The surface that the nanobody covers on this target, an XRE family transcriptional regulator from Rhodobacterales, is assembled from helices and their adjoining loops. It brings together residues from the beginning, middle and later part of the chain.

Target sequence: MNETLYPALGMAVRKHREQLGLSQSALGSRVNMARTTITNIEAGGQNIMMHQFVELANALRVKPVELLEEIGDLQAPESAEEQDPAMESLLMKLTKPIKAPKA

Starting nanobody: EVQLVESGGGLVQAGGSLRLSCAASGSYTLGYFVRWYRQAPGKQRELVASIIGDGSTKYVDSVKGRFTISRDNAENTLYLQMNSLKPEDTAVYYCWDFNFRRGGRYYWGQGTQVTVSS

All structures and effects described here are computed, with each effect obtained by comparing predicted interfaces, and nothing has been measured. Numbering is sequential along each chain and follows no antibody scheme. Every mutant is made from the best design so far, called the template. At the outset this is the starting nanobody, which the model cannot place on the target with confidence.

The first mutant combines Phe100Tyr and Tyr106Arg in the binder's CDR3, and per the model it probably impairs recognition of the target. One edit adds a hydroxyl to a ring, and the other exchanges a ring for a positive charge. Neither design has a reliable placement, so contacts cannot explain the loss, and the template stands.

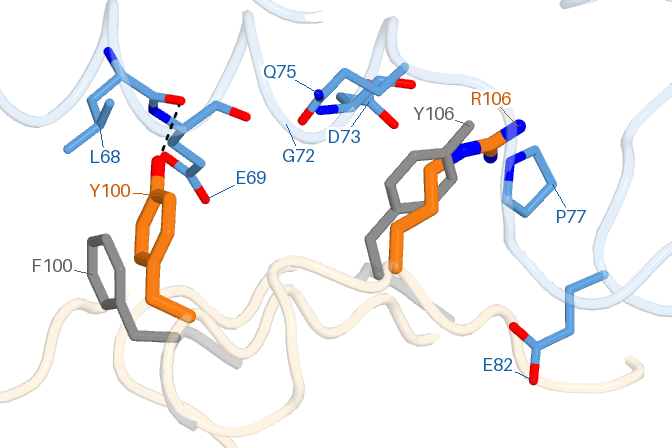
Phe100Tyr and Tyr106Arg are shown with target residues including Leu68, Glu69 and Gln75, with old side chains gray, new ones orange and the target's residues blue. Here and below, any dashes link polar atoms that lie close in one sampled model; some don't hold up in repeat predictions, and the text doesn't count them.

The Arg105Ser mutant, also in CDR3, looks in the prediction like a better binder than the template. The nanobody now settles into a defined position, with Ser105 just grazing the target's Glu3 and Thr4. So faint a contact does not account for the gain. This mutant becomes the template.

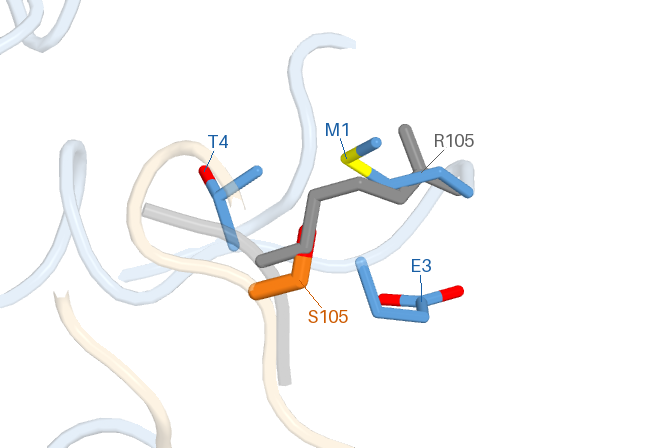
Arg105Ser is shown with the target's Met1, Glu3 and Thr4.

For Phe100Leu, the computed result is a large loss of binding relative to the template. The binder's Phe100 rests against the target's Met50, Phe53 and Leu68, a hydrophobic cluster, whereas the leucine mutant has no dependable placement. Leucine is also nonpolar, which suggests that the cluster needs the reach and flat face of a ring. The edit is dropped.

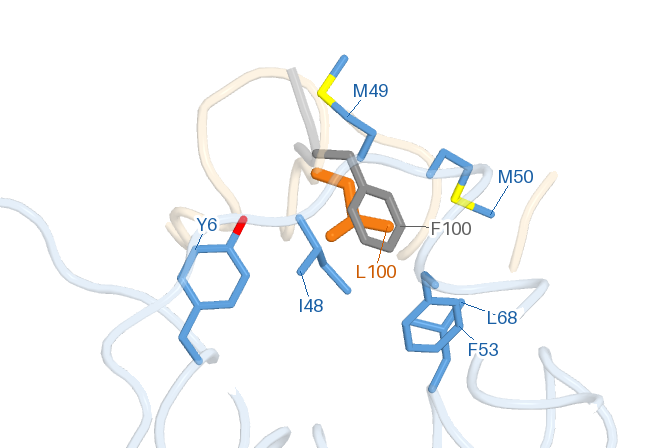
Phe100Leu is shown with target residues including Met50, Phe53 and Leu68.

As a variant of the template, Phe33Tyr in CDR1 is predicted to be a much weaker binder. Phe33 lies across the target's Leu68, Glu69 and Gly72, where the absence of a glycine side chain lets a ring approach the helix closely. With tyrosine the model finds no convincing complex, perhaps because the hydroxyl lacks room or a partner. Phenylalanine stays.

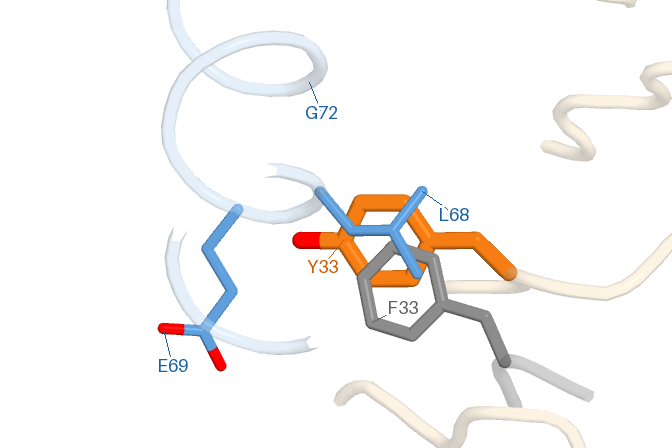
Phe33Tyr is shown with the target's Leu68, Glu69 and Gly72.

Together, Trp96Leu and Gly104Met in CDR3 are expected to make the binder far looser than the template. Trp96 contacts the target's Leu5 and Gln75 and hydrogen-bonds to the latter. Gly104 uses its backbone to hydrogen-bond with the target's Tyr6 and the backbone of Leu5. Leucine lacks the indole's donor and methionine could crowd the backbone pairing, so either might explain why the complex becomes uncertain. Both are discarded.

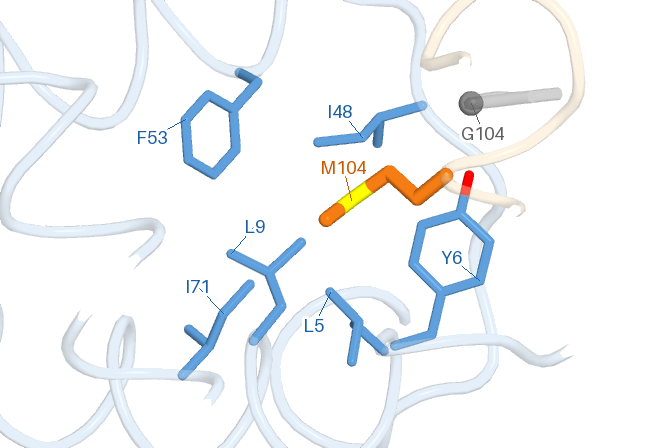
Gly104Met is shown with target residues including Leu5 and Tyr6.

The affinity of the Asp54Ala mutant, in CDR2, is estimated to be higher than that of the template. Asp54 only brushes the target's Val65, and alanine makes no consistent contact, so no new interaction explains the gain. Removing a negative charge may help on a surface that carries several acidic residues. Ala54 is carried forward.

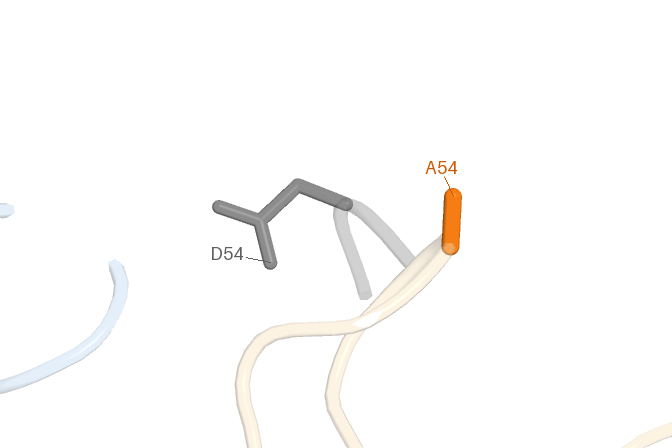
Asp54Ala is shown, with no target residue near enough to be drawn.

Per the model, Arg35Lys in CDR1 probably impairs recognition severely. Arg35 forms salt bridges with the target's Glu69 and Asp73, hydrogen-bonds to the backbones of Glu69 and Gly72, and leans on Gly72. Lysine keeps the charge, yet the binder loses its defined position. The broad guanidinium group, which can donate hydrogen bonds in several directions at once, seems to be needed, and arginine is retained.

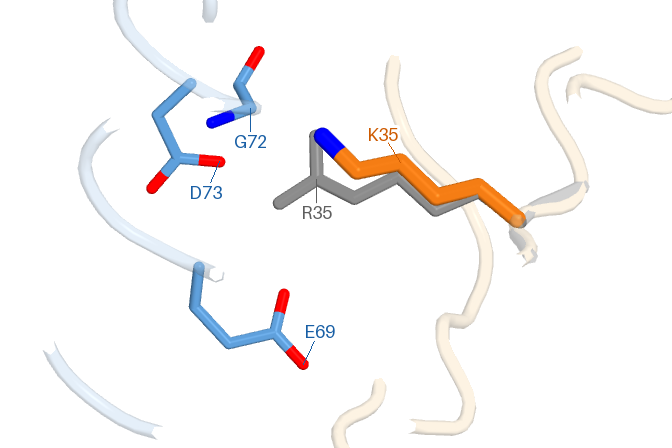
Arg35Lys is shown with the target's Glu69, Gly72 and Asp73.

The mutant pairing Ile52Val in CDR2 with Ser105Arg in CDR3 is predicted to bind better than the template. Valine keeps isoleucine's contacts with the target's Val65, Leu68 and Glu69. The restored arginine skims the target's Asn2 as well as Glu3 and Thr4, and the binder's Trp108 gains a contact with the target's Pro77. Neither edit can be credited alone, but Arg105 is evidently compatible with this interface. Both enter the template.

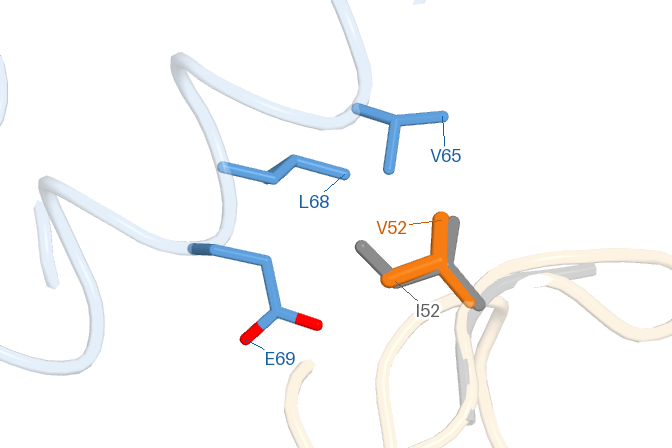
Ile52Val is shown with the target's Val65, Leu68 and Glu69.

With Arg35Asn in CDR1 and Phe98Asn in CDR3, modelled binding falls far below that of the template. Asparagine is too short and lacks the charge to reproduce Arg35's bridges to the target's Glu69 and Asp73. It is also a poor substitute for the ring of Phe98 against the target's Leu5. No reliable complex emerges, the two effects cannot be separated, and the template is unchanged.

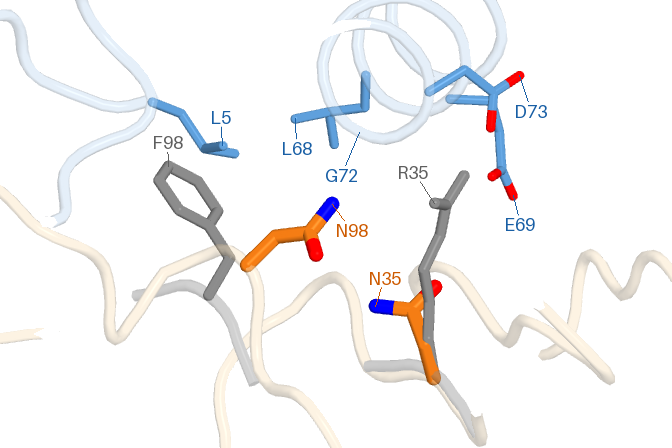
Arg35Asn and Phe98Asn are shown with target residues including Leu5, Glu69 and Asp73.

The CDR3 mutant carrying Gly104Gln and Tyr106Ser is computed to be a much weaker binder than the template. Tyr106 pairs its backbone with that of the target's Glu3 and lies against Glu3, Thr4, Leu5 and Gln75, while Gly104 bonds to the target's Leu5 and Tyr6. Serine gives up a broad ring and glutamine adds bulk at a close approach, and either could be why the placement becomes doubtful. Neither is kept.

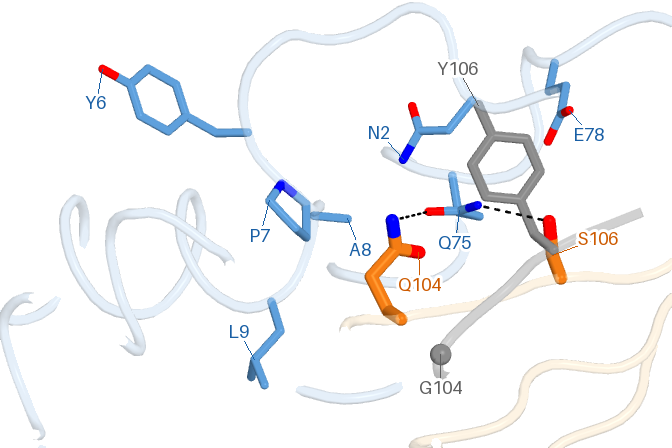
Gly104Gln and Tyr106Ser are shown with target residues including Asn2, Tyr6 and Gln75.

Phe100Tyr, this time alone, is expected to make the binder far looser than the template. The ring's contacts with the target's Met50, Phe53 and Leu68 give way to an unresolved complex. Burying a hydroxyl among nonpolar side chains is probably costly. Taken with the leucine result, this points to a site that favors a ring with no polar tip, and Phe100 remains.

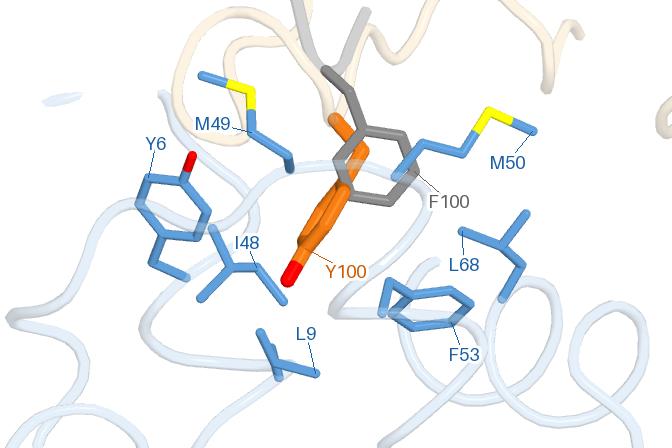
Phe100Tyr is shown with target residues including Met50, Phe53 and Leu68.

The affinity of the Val34Gln mutant, in CDR1, is estimated to be close to that of the template. Neither side chain touches the target consistently, although both neighbors in the binder, Phe33 and Arg35, do. Side chains alternate along a β-strand, so this one probably points away from the interface. The template keeps valine.

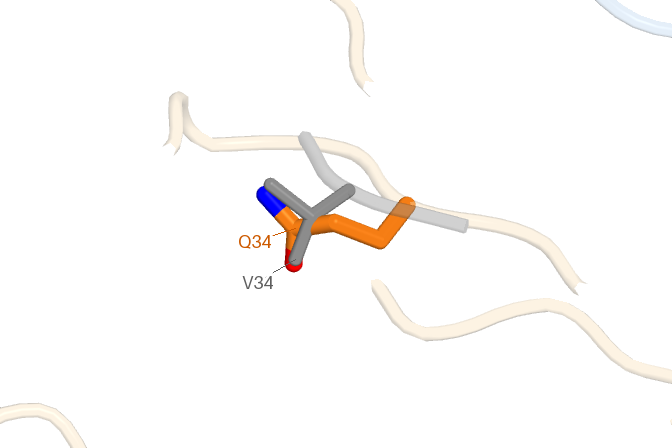
Val34Gln is shown, with no target residue within drawing range.

Per the model, Tyr32Ile in CDR1 probably enhances recognition. Tyrosine touches the target's Met50 and Leu68, whereas isoleucine touches only Met50, and the nanobody reseats itself. Its framework residue Tyr37 now meets the target's Ala76, while its Phe100 leaves Leu68 and its Trp108 leaves Pro77. The gain may come from the new seating, since the contacts alone do not explain it. Ile32 joins the template.

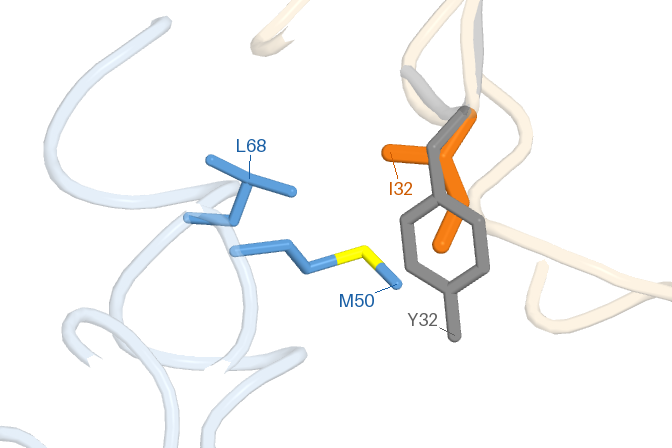
Tyr32Ile is shown with the target's Met50 and Leu68.

The Val52Leu mutant in CDR2 looks, in the model, like a far worse binder than the template. Valine now contacts the target's Val65 and Glu69, and leucine reaches Leu68 as well, so lost contacts are not the cause. Valine and isoleucine both branch at the β-carbon, and leucine's more distant branch may fit less well against this helix. Val52 is retained.

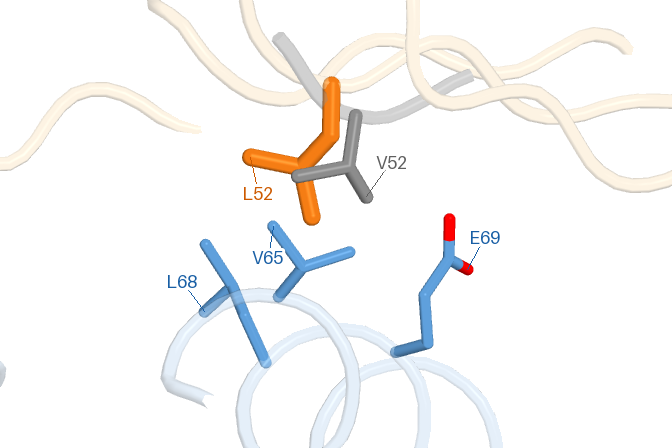
Val52Leu is shown with the target's Val65, Leu68 and Glu69.

For Arg102Ser in CDR3, the predicted result is roughly parity with the template. The nanobody moves on the target, but neither arginine nor serine makes a lasting contact. A positive charge without a partner appears to contribute little here, and the edit is not adopted.

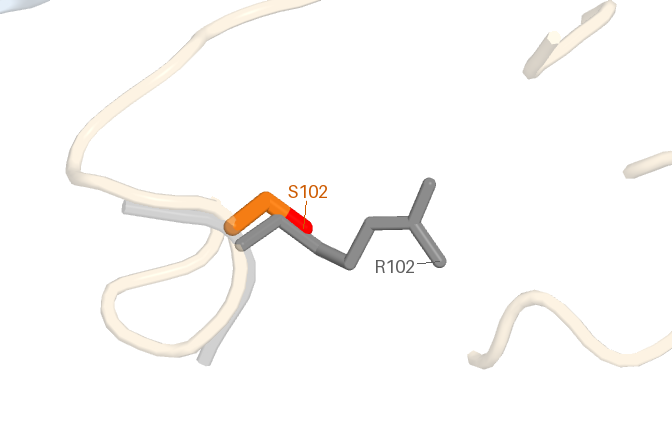
Arg102Ser is shown, with no target residue close enough to appear.

As a variant of the template, Arg35Thr is predicted to be a much weaker binder. Short, neutral threonine cannot replace the network with the target's Glu69, Gly72 and Asp73, and the model no longer places the binder reliably. As with lysine, the likely cause is the missing guanidinium group. Arg35 stays.

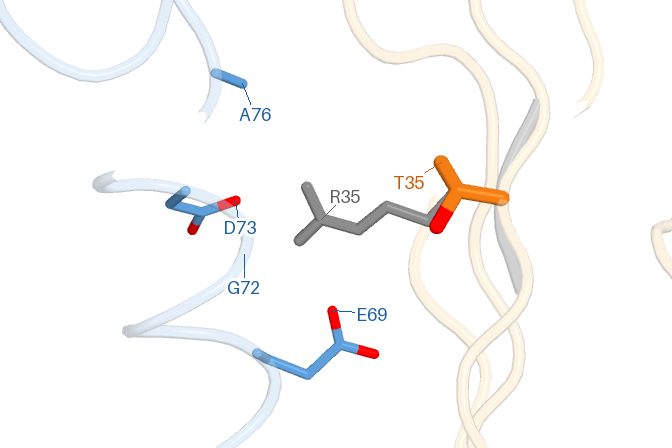
Arg35Thr is shown with the target's Glu69, Gly72, Asp73 and Ala76.

Phe33Ser is expected to leave the binder far looser than the template. In the current seating, Phe33 spans the target's Leu5, Leu68, Glu69 and Gly72, and with serine no clear complex forms. Serine probably leaves this space unfilled. Since tyrosine also fares badly, the site appears to select for both size and nonpolar character, and the edit is rejected.

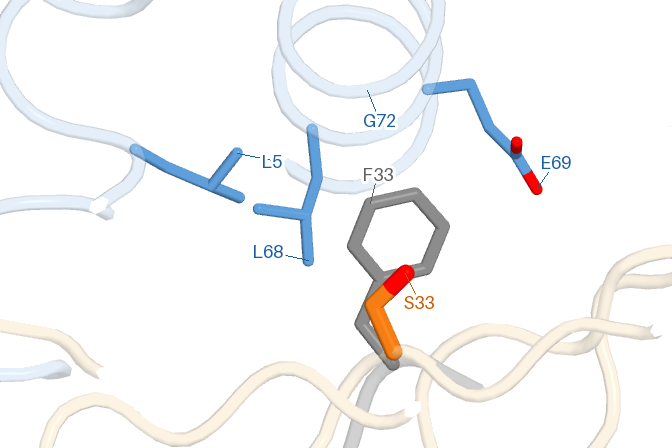
Phe33Ser is shown with the target's Leu5, Leu68, Glu69 and Gly72.

The affinity of the CDR3 mutant with Arg105Leu and Tyr106Lys is estimated to be far lower than that of the template. Leu105 presses against the target's Glu3, which arginine only grazes along with Thr4. Lys106 preserves tyrosine's contacts and hydrogen bonds with the target's Glu3 and Gln75 but loses Thr4 and Leu5. The binder shifts, and its Phe100 picks up the target's Ile48. The missing ring is a plausible cause, though it is not isolated, and the template stands.

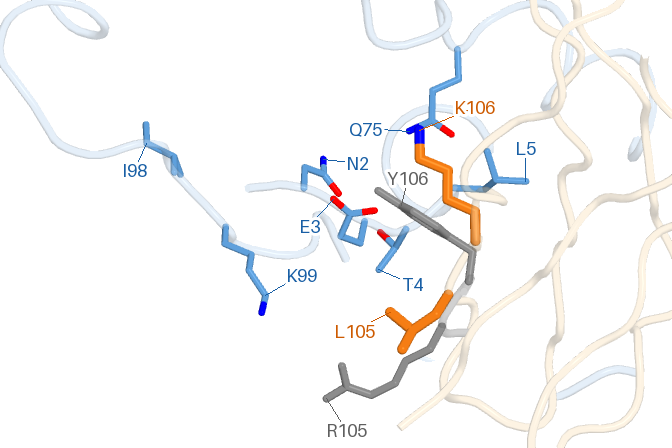
Arg105Leu and Tyr106Lys are shown with target residues including Glu3, Thr4, Leu5 and Gln75.

The best design overall carries Tyr32Ile, Ile52Val and Asp54Ala, with position 105 back at arginine. It is predicted to bind far better than the starting nanobody, although its modelled interface is only moderately certain.

Final nanobody: EVQLVESGGGLVQAGGSLRLSCAASGSYTLGIFVRWYRQAPGKQRELVASIVGAGSTKYVDSVKGRFTISRDNAENTLYLQMNSLKPEDTAVYYCWDFNFRRGGRYYWGQGTQVTVSS

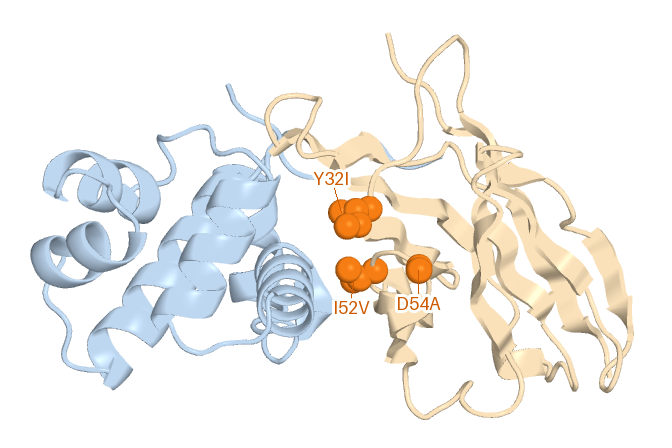
The whole final complex is shown with the target pale blue, the binder pale orange and the side chains that differ from the start as orange spheres.

The predictions favor a binder that sets aromatic rings on the target's hydrophobic residues and an arginine between its acidic ones. Phe33 covers the target's Leu5 and the helix from Leu68 to Gly72, Phe100 meets its Met50 and Phe53, and Arg35 bridges its Glu69 and Asp73. Along the target's N-terminal segment, the binder's Trp96, Phe98 and Tyr106 surround Leu5, while Gly104 and Tyr106 pair backbone to backbone. These four appear worth preserving, though they are altered only in double mutants.

Around this core, the predictions favor a compact β-branched residue at binder position 52, isoleucine over tyrosine at 32, and alanine over aspartate at 54. In the final model, the binder's Ser50, Ser56 and Lys58 add contacts to the target's helix from Val65 to Asp73, and its Tyr37 and Gln44 reach the target's Ala76 and Glu88, all untested by edits. Binder positions 34 and 102 tolerate the changes tried. What the predictions advise against is adding a hydroxyl to or shrinking the ring at 33 or 100, placing leucine at 52, and replacing Arg35, even with lysine.